The target was small ribosomal subunit protein eS4, from Nitrososphaerota.

Target sequence: MEERFTVDGITRKSLHHGVGLMDVIELQGVPEVYRLVPKDLTVLKPITINASEKTKKLLKVTKKVTIKGKKTQIGFHDGRNLISDAKVNVGDTCLVQVPETKILDVIKLEKGVQVIVTSGVNVGKTGKIAEIEGGTFVLPQRALVDIDDRQIEIPSDLVMAVGKDKPVIQIQ

Starting nanobody, numbered sequentially along the chain: QVQLQESGGGLVQAGGSLRLSCVASGRTLGSYYDVWFRQAPGKERKFVAAIVRHFLFYAESVKGRFTISRDNAKNTVHLQMNSLKPEDTAVYYCHSEFEDSDDDYWGKGTQVTVSS

The predicted pose of the binder on its target:
Amino acid sequence: MEERFTVDGITRKSLHHGVGLMDVIELQGVPEVYRLVPKDLTVLKPITINASEKTKKLLKVTKKVTIKGKKTQIGFHDGRNLISDAKVNVGDTCLVQVPETKILDVIKLEKGVQVIVTSGVNVGKTGKIAEIEGGTFVLPQRALVDIDDRQIEIPSDLVMAVGKDKPVIQIQ
Amino acid sequence: QVQLQESGGGLVQAGGSLRLSCVASGRTLGSYYDVWFRQAPGKERKFVAAIVRHFLFYAESVKGRFTISRDNAKNTVHLQMNSLKPEDTAVYYCHSEFEDSDDDYWGKGTQVTVSS
Repeated sequence: MEERFTVDGITRKSLHHGVGLMDVIELQGVPEVYRLVPKDLTVLKPITINASEKTKKLLKVTKKVTIKGKKTQIGFHDGRNLISDAKVNVGDTCLVQVPETKILDVIKLEKGVQVIVTSGVNVGKTGKIAEIEGGTFVLPQRALVDIDDRQIEIPSDLVMAVGKDKPVIQIQ
Repeated sequence: QVQLQESGGGLVQAGGSLRLSCVASGRTLGSYYDVWFRQAPGKERKFVAAIVRHFLFYAESVKGRFTISRDNAKNTVHLQMNSLKPEDTAVYYCHSEFEDSDDDYWGKGTQVTVSS
């Protein structure tokens, strides 16, 4: 009896917490490495990834707060927190090394970047941002994304930046 | 006491299909993960497919041909095997682990033979 199942390189006995978007999954006795990614019929599905990418994960910034000593704490979509002076805004994506949560790169949520849709009717689709439209008092910030030869307006909290010209890690 | 019993094996021609079942007694399946492994004569036991919570995982050699599923009402895990090839010939084992136990459980296996 040994390690059974790892999430982001950490052994887990329970899946009730911390199994979600972009998690890296390894199973005992299984040579393949998997990443959980968005899909049409289900929110997430495992895809097989190259083992060279098993220590890399995309984390969307969901929270940024000033804490004691005027330091910045960054919160991510998977519940992680990190104290860092990295220049990020809510909505940006960090490429991190796991399990230690070391920021390797920042992908700003802006015109010209590639995104994946993380929920809603277009979940799992990818495309480039054509424009970011600021929120109004009645509508949240929205992204116009080029998907399937069409430009579709999607709330910014339903997309994740994954790279400039192409995704920085395998997501499909 | 917990027991896993596989069934559904047999002899089939290449291109054919079989459906394996693994029935559990003594505990409810699905609390952690359920896995199918296979072992060809003289070879190491190899992963085939798994259910972890609601996520489905497949070995690359069977992806698109095999489907794993669970029937909670019958406390049974199934492996639907389509487009069978001679290299799928093996004894297929059901393996289950439970969240609140350090013990893991194996069935006795069911033989699948795929002829050319």

Every structure and every effect on binding described here was predicted by computer, and none was measured.

The first design swapped Leu56 to Ile in the binder's CDR2, where the leucine only grazed the target's Pro46. It scored below the starting nanobody, which remained the working design. No reliable binding pose emerged, and such a faint contact did not explain the loss.

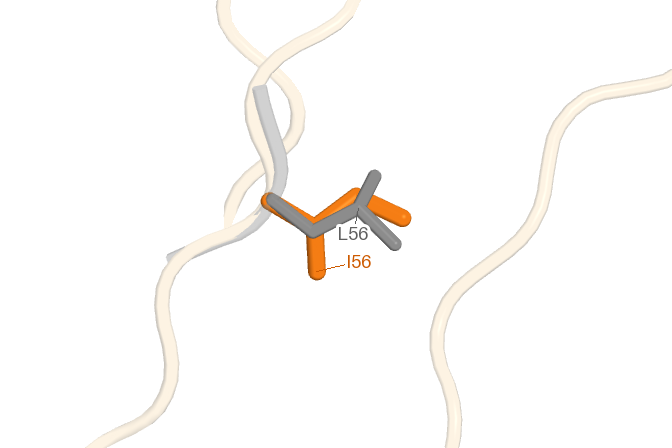
The Leu56 to Ile swap, with no target residue near enough to draw; in close-ups the old side chain is gray, the new one orange and target residues blue. Each close-up shows one of several predicted models, with close polar atoms joined by dashes; some don't hold up in repeat predictions, and the text doesn't count them.

Next came two CDR2 swaps, Arg53 to Leu and Phe57 to Tyr. Arg53 had rested against the target's Leu15 and hydrogen-bonded to its backbone, while Phe57 sat among the target's Ile25, Leu27, Tyr34 and Pro46. The predicted loss was large, and the pose uncertain. Removing a hydrogen bond or pushing a hydroxyl into a greasy patch could each have been responsible.

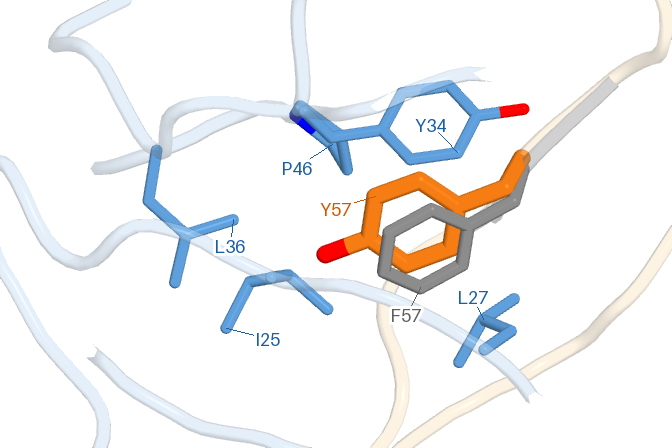
Phe57 to Tyr, overlaid on the earlier pose, with target Ile25, Leu27, Tyr34, Leu36 and Pro46.

Phe57 to His changed only the ring in that hydrophobic patch. This design scored far below the working design and had no dependable pose. Histidine's smaller, polar ring was probably a poor partner for those surroundings.

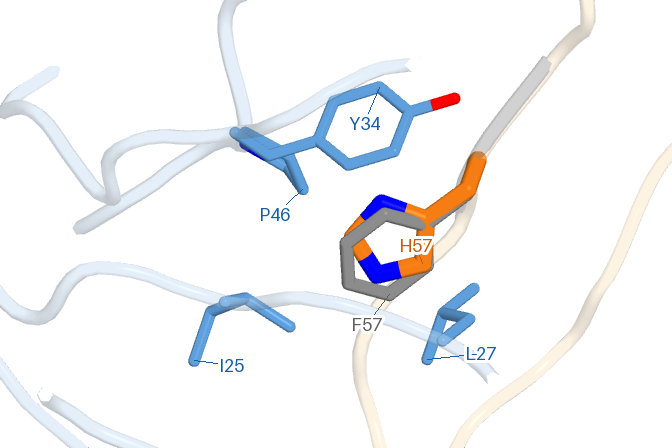
Phe57 to His, overlaid on the earlier pose, with target Ile25, Leu27, Tyr34 and Pro46.

Another design paired Phe57 to Tyr with Ala50 to Leu, at a CDR2 position that just brushed the target's Leu27. It brought a large predicted loss, with the binder's placement unresolved. Both tyrosine designs had now fared badly, which cast suspicion on the hydroxyl, although crowding by Leu50 could also have contributed.

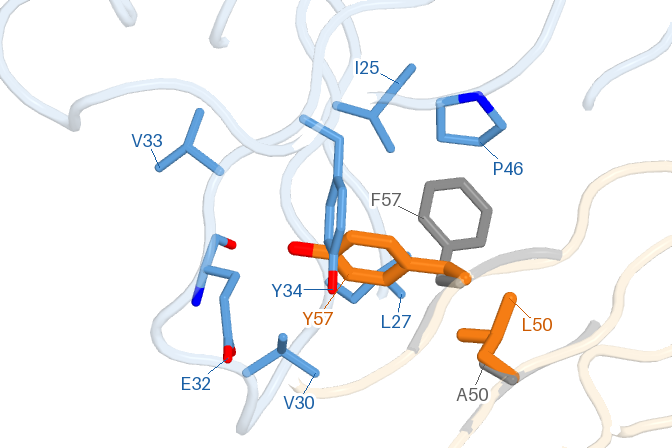
Phe57 to Tyr and Ala50 to Leu, overlaid on the earlier pose, with target residues including Ile25, Leu27, Val30 and Tyr34.

Tyr32 to Asn in CDR1 came with Ser101 to Thr in CDR3. Tyr32 had hydrogen-bonded to the backbone of the target's Arg12 and leaned on Lys13, which Ser101 barely reached. The design scored about level and was not kept. Asn32 met the target's Leu15, Thr101 made no lasting contact, and the binder's Glu99 let go of the target's Ser14. The original contacts here seemed dispensable.

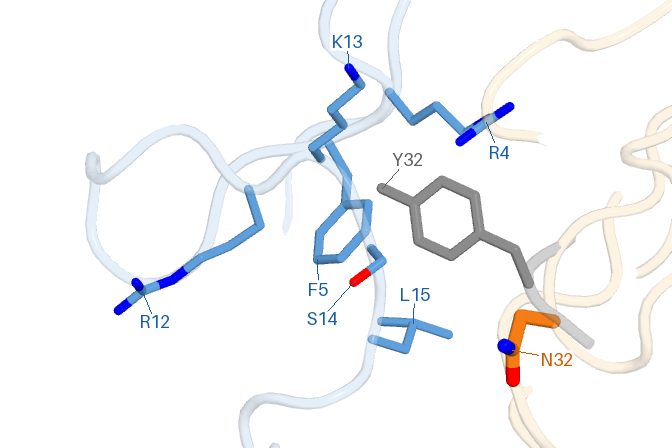
Tyr32 to Asn, with target residues including Arg12, Lys13, Ser14 and Leu15.

Phe57 to Val replaced the ring lying against the target's Ile25, Leu27, Tyr34 and Pro46 with a short, branched side chain. The design fell far below the working design, without a trustworthy pose. Valine was hydrophobic but presumably too small to span the patch.

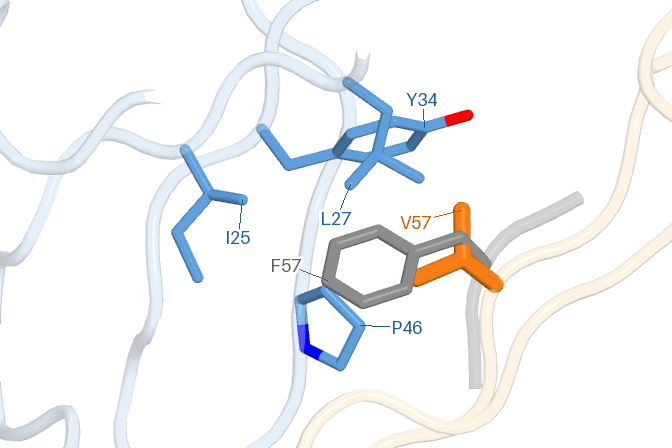
Phe57 to Val, with target Ile25, Leu27, Tyr34 and Pro46.

Phe57 to Leu, in the same patch, was combined with Glu97 to Asp in CDR3. Glu97 had lain against the target's Arg4 and formed a salt bridge with it. The outcome was a predicted loss, again with an unsettled pose. Leucine may have filled the patch less well, or the shorter acid may have struggled to reach Arg4.

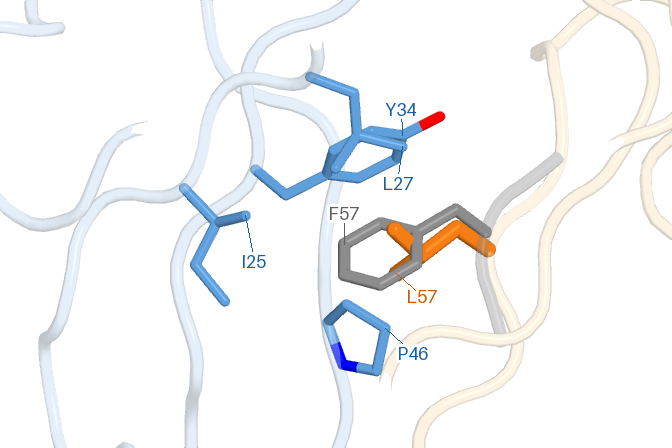
Phe57 to Leu, with target Ile25, Leu27, Tyr34 and Pro46.

Tyr32 to Gln, on its own, replaced the side chain that contacted the target's Arg12 and Lys13. The prediction was essentially unchanged, so the working design stood. Gln32 only skimmed the target's Ser14, and the binder's Glu99 again lost hold of that serine. Neither the tyrosine's contacts nor that link appeared essential.

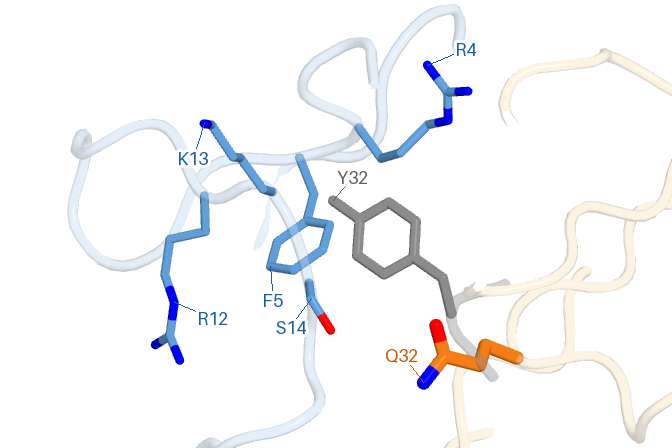
Tyr32 to Gln, with target residues including Arg12, Lys13 and Ser14.

Phe55 to Met and Phe57 to Leu replaced both CDR2 phenylalanines. Phe55 had covered the target's Val19, Leu36 and Pro46, beside the patch that held Phe57. The pair scored far below the working design, and no convincing pose was found. Losing both rings may have loosened the hydrophobic core, though the blame could not be divided.

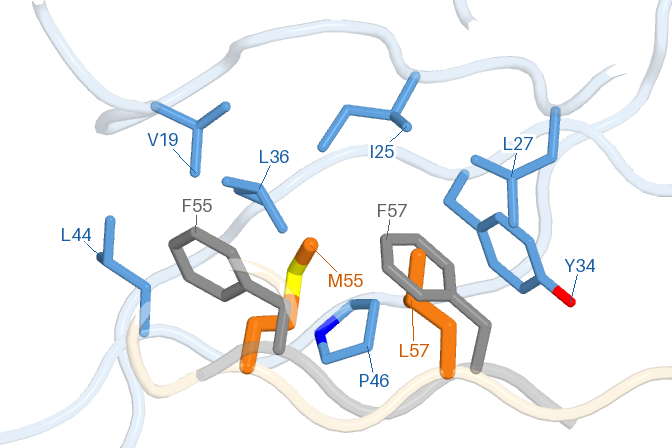
Phe55 to Met and Phe57 to Leu, with target residues including Val19, Leu27, Tyr34, Leu36 and Pro46.

Tyr32 to Trp, at the position beside the target's Arg12 and Lys13, was joined by Tyr58 to Gln in CDR2, where the binder's backbone hydrogen-bonded to the target's Tyr34. There was no clear predicted gain or loss, and neither swap was retained. Trp32 settled against the target's Arg4, Phe5 and Leu15. The binder's Asp104 reached Arg4, while its Glu99 left Ser14. Gln58 kept the hydrogen bond, as expected of one made by the backbone.

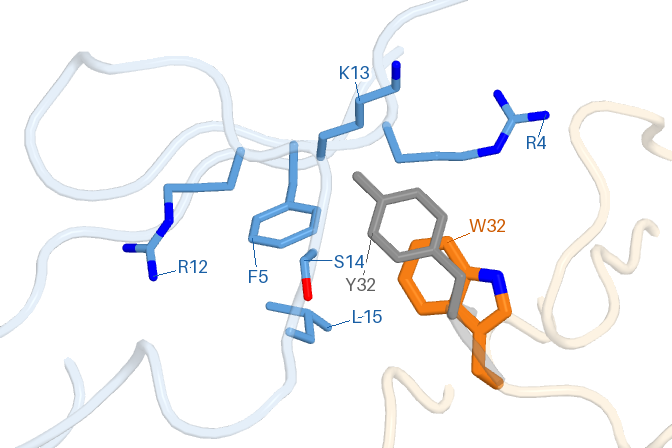
Tyr32 to Trp, with target residues including Arg4, Phe5, Arg12, Lys13 and Leu15.

Phe55 to Leu altered just the ring over the target's Val19, Leu36 and Pro46. It scored above the working design and took its place. Leu55 held on to Leu36 and Pro46 but not Val19. The binder's Arg53 shifted from the target's Leu15 to His16, and its Glu99 lost the hydrogen bond to Ser14. A compact leucine may have let the loop seat better, though the contacts alone did not explain the gain.

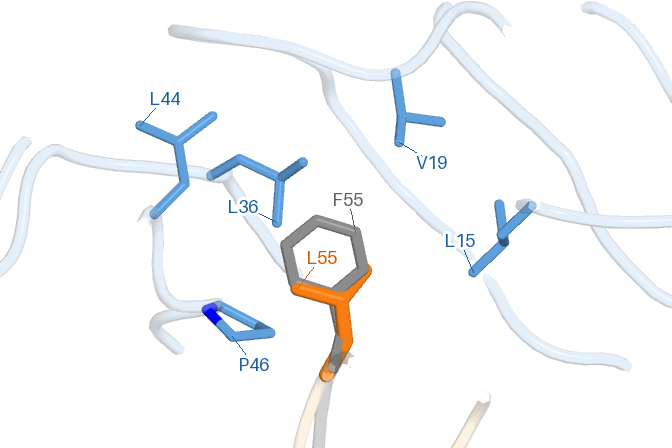
Phe55 to Leu, with target Leu15, Val19, Leu36, Leu44 and Pro46.

On that background, Glu97 to Leu removed the acid paired with the target's Arg4. A predicted loss followed, and Glu97 stayed. Leu97 still lay against the arginine but could form no salt bridge, suggesting that the charge mattered beyond simple contact.

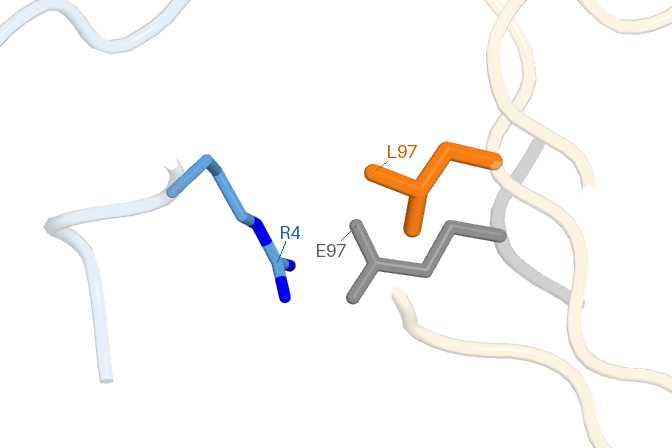
Glu97 to Leu, with target Arg4.

Tyr33 to Asp changed a CDR1 residue that, in the working design, rested on the target's Phe5. This gave a predicted gain and was carried forward alongside Leu55. Asp33 formed a salt bridge with the target's Arg4. Another acid at that arginine was apparently worth more than the aromatic contact.

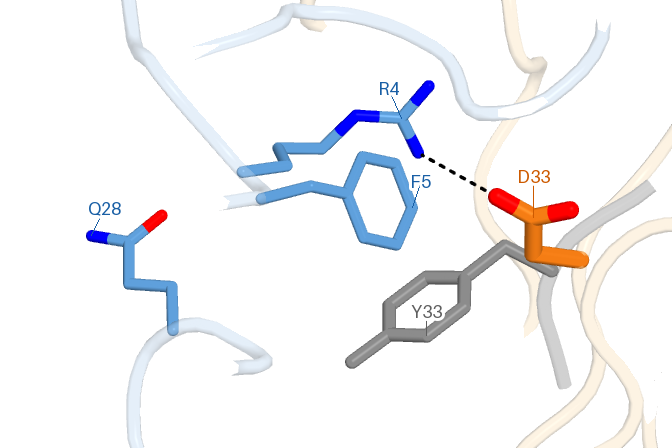
Tyr33 to Asp, with target Arg4, Phe5 and Gln28.

Ala59 to Tyr enlarged a CDR2 residue that lightly touched the target's Glu32 and Tyr34. The design scored far below the working design and was dropped. Tyr59 pressed against Glu32, and the binder's Asp102 came close to the like-charged Glu2 of the target. The bulky ring may have disturbed a close fit between the neighboring backbones.

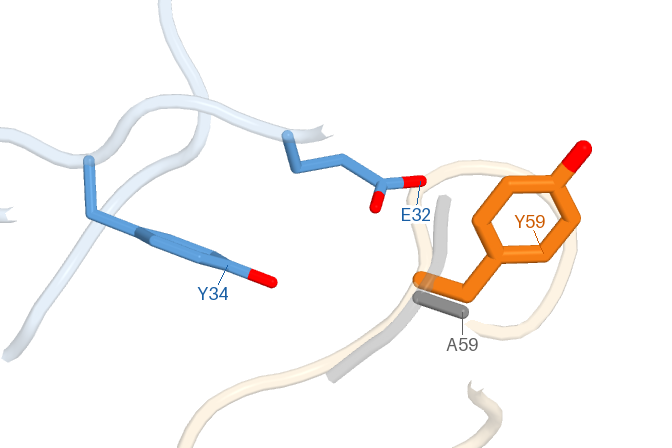
Ala59 to Tyr, with target Glu32 and Tyr34.

Val52 to Ile and Arg53 to Asp were made together in CDR2. Val52 had contacted the target's Phe5 and Leu15. Arg53 lay against His16 and, in the current model, once more hydrogen-bonded to the Leu15 backbone. The pair scored above the working design, and both swaps were kept. Ile52 extended its contacts to the target's Leu27, Asp53 stayed on His16 without the backbone bond, and the binder's Asp33 gained a hydrogen bond to His16. Fuller hydrophobic packing or a better setting for the histidine might explain the gain, but neither swap was tested alone.

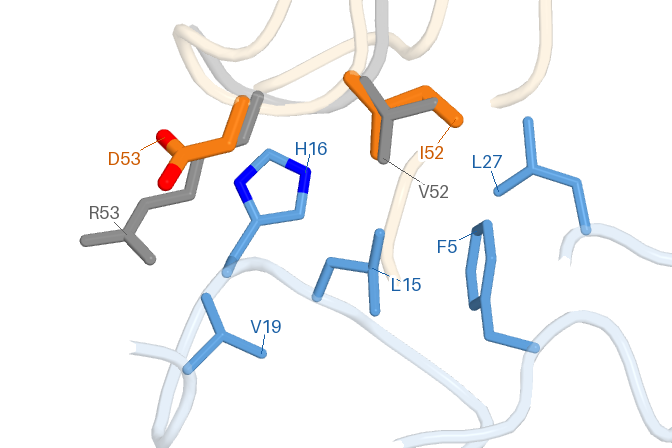
Val52 to Ile and Arg53 to Asp, with target Phe5, Leu15, His16, Val19 and Leu27.

Glu99 to Ile replaced a CDR3 residue that hydrogen-bonded to the target's Ser14 and touched His16. It scored about the same and was not adopted. Ile99 kept only the His16 contact, another sign that the bond to Ser14 contributed little.

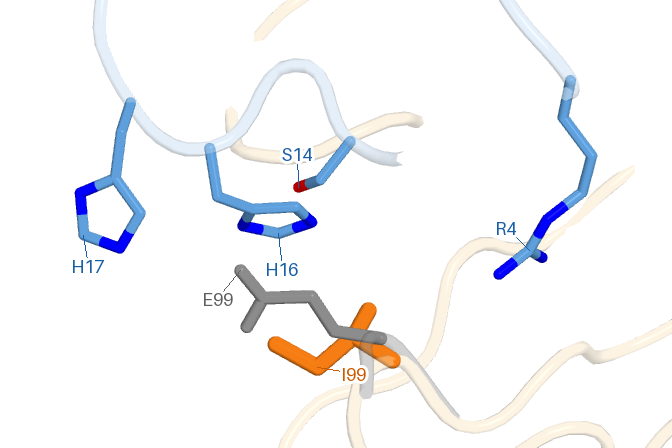
Glu99 to Ile, with target Arg4, Ser14, His16 and His17.

The best design overall carried Tyr33 to Asp, Val52 to Ile, Arg53 to Asp and Phe55 to Leu. It scored far above the starting nanobody, with a confidently predicted interface.

Final sequence: QVQLQESGGGLVQAGGSLRLSCVASGRTLGSYDDVWFRQAPGKERKFVAAIIDHLLFYAESVKGRFTISRDNAKNTVHLQMNSLKPEDTAVYYCHSEFEDSDDDYWGKGTQVTVSS

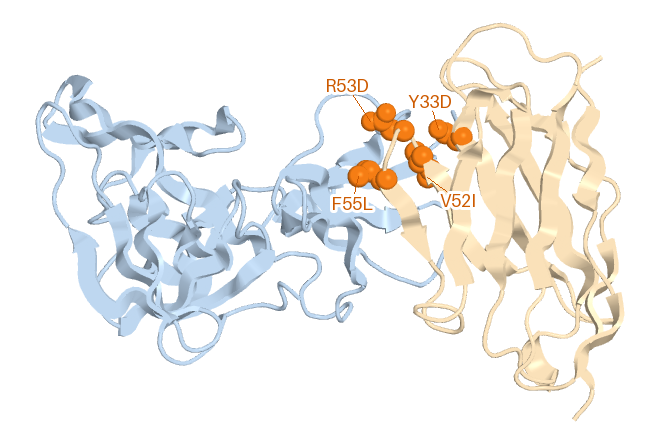
The whole final complex, with the target pale blue, the binder pale orange and the side chains that differ from the start as orange spheres.

For this target, the predictions favored a hydrophobic core built on the binder's CDR2. Phe57 faced the target's Leu15, Ile25, Leu27, Tyr34 and Pro46, and every design that replaced it scored lower. Beside it, they preferred Leu55 against the target's Leu36 and Pro46, and the pairing of Ile52, on Phe5, Leu15 and Leu27, with Asp53, on His16. They also favored acids at binder positions 33 and 97, both salt-bridged to the target's Arg4. Binder positions 32, 58 and 99 tolerated the swaps tried, without benefit. The changes to avoid, by these predictions, were a polar or small side chain at binder position 57, loss of the charge at 97, a bulky ring at 59 and isoleucine at 56.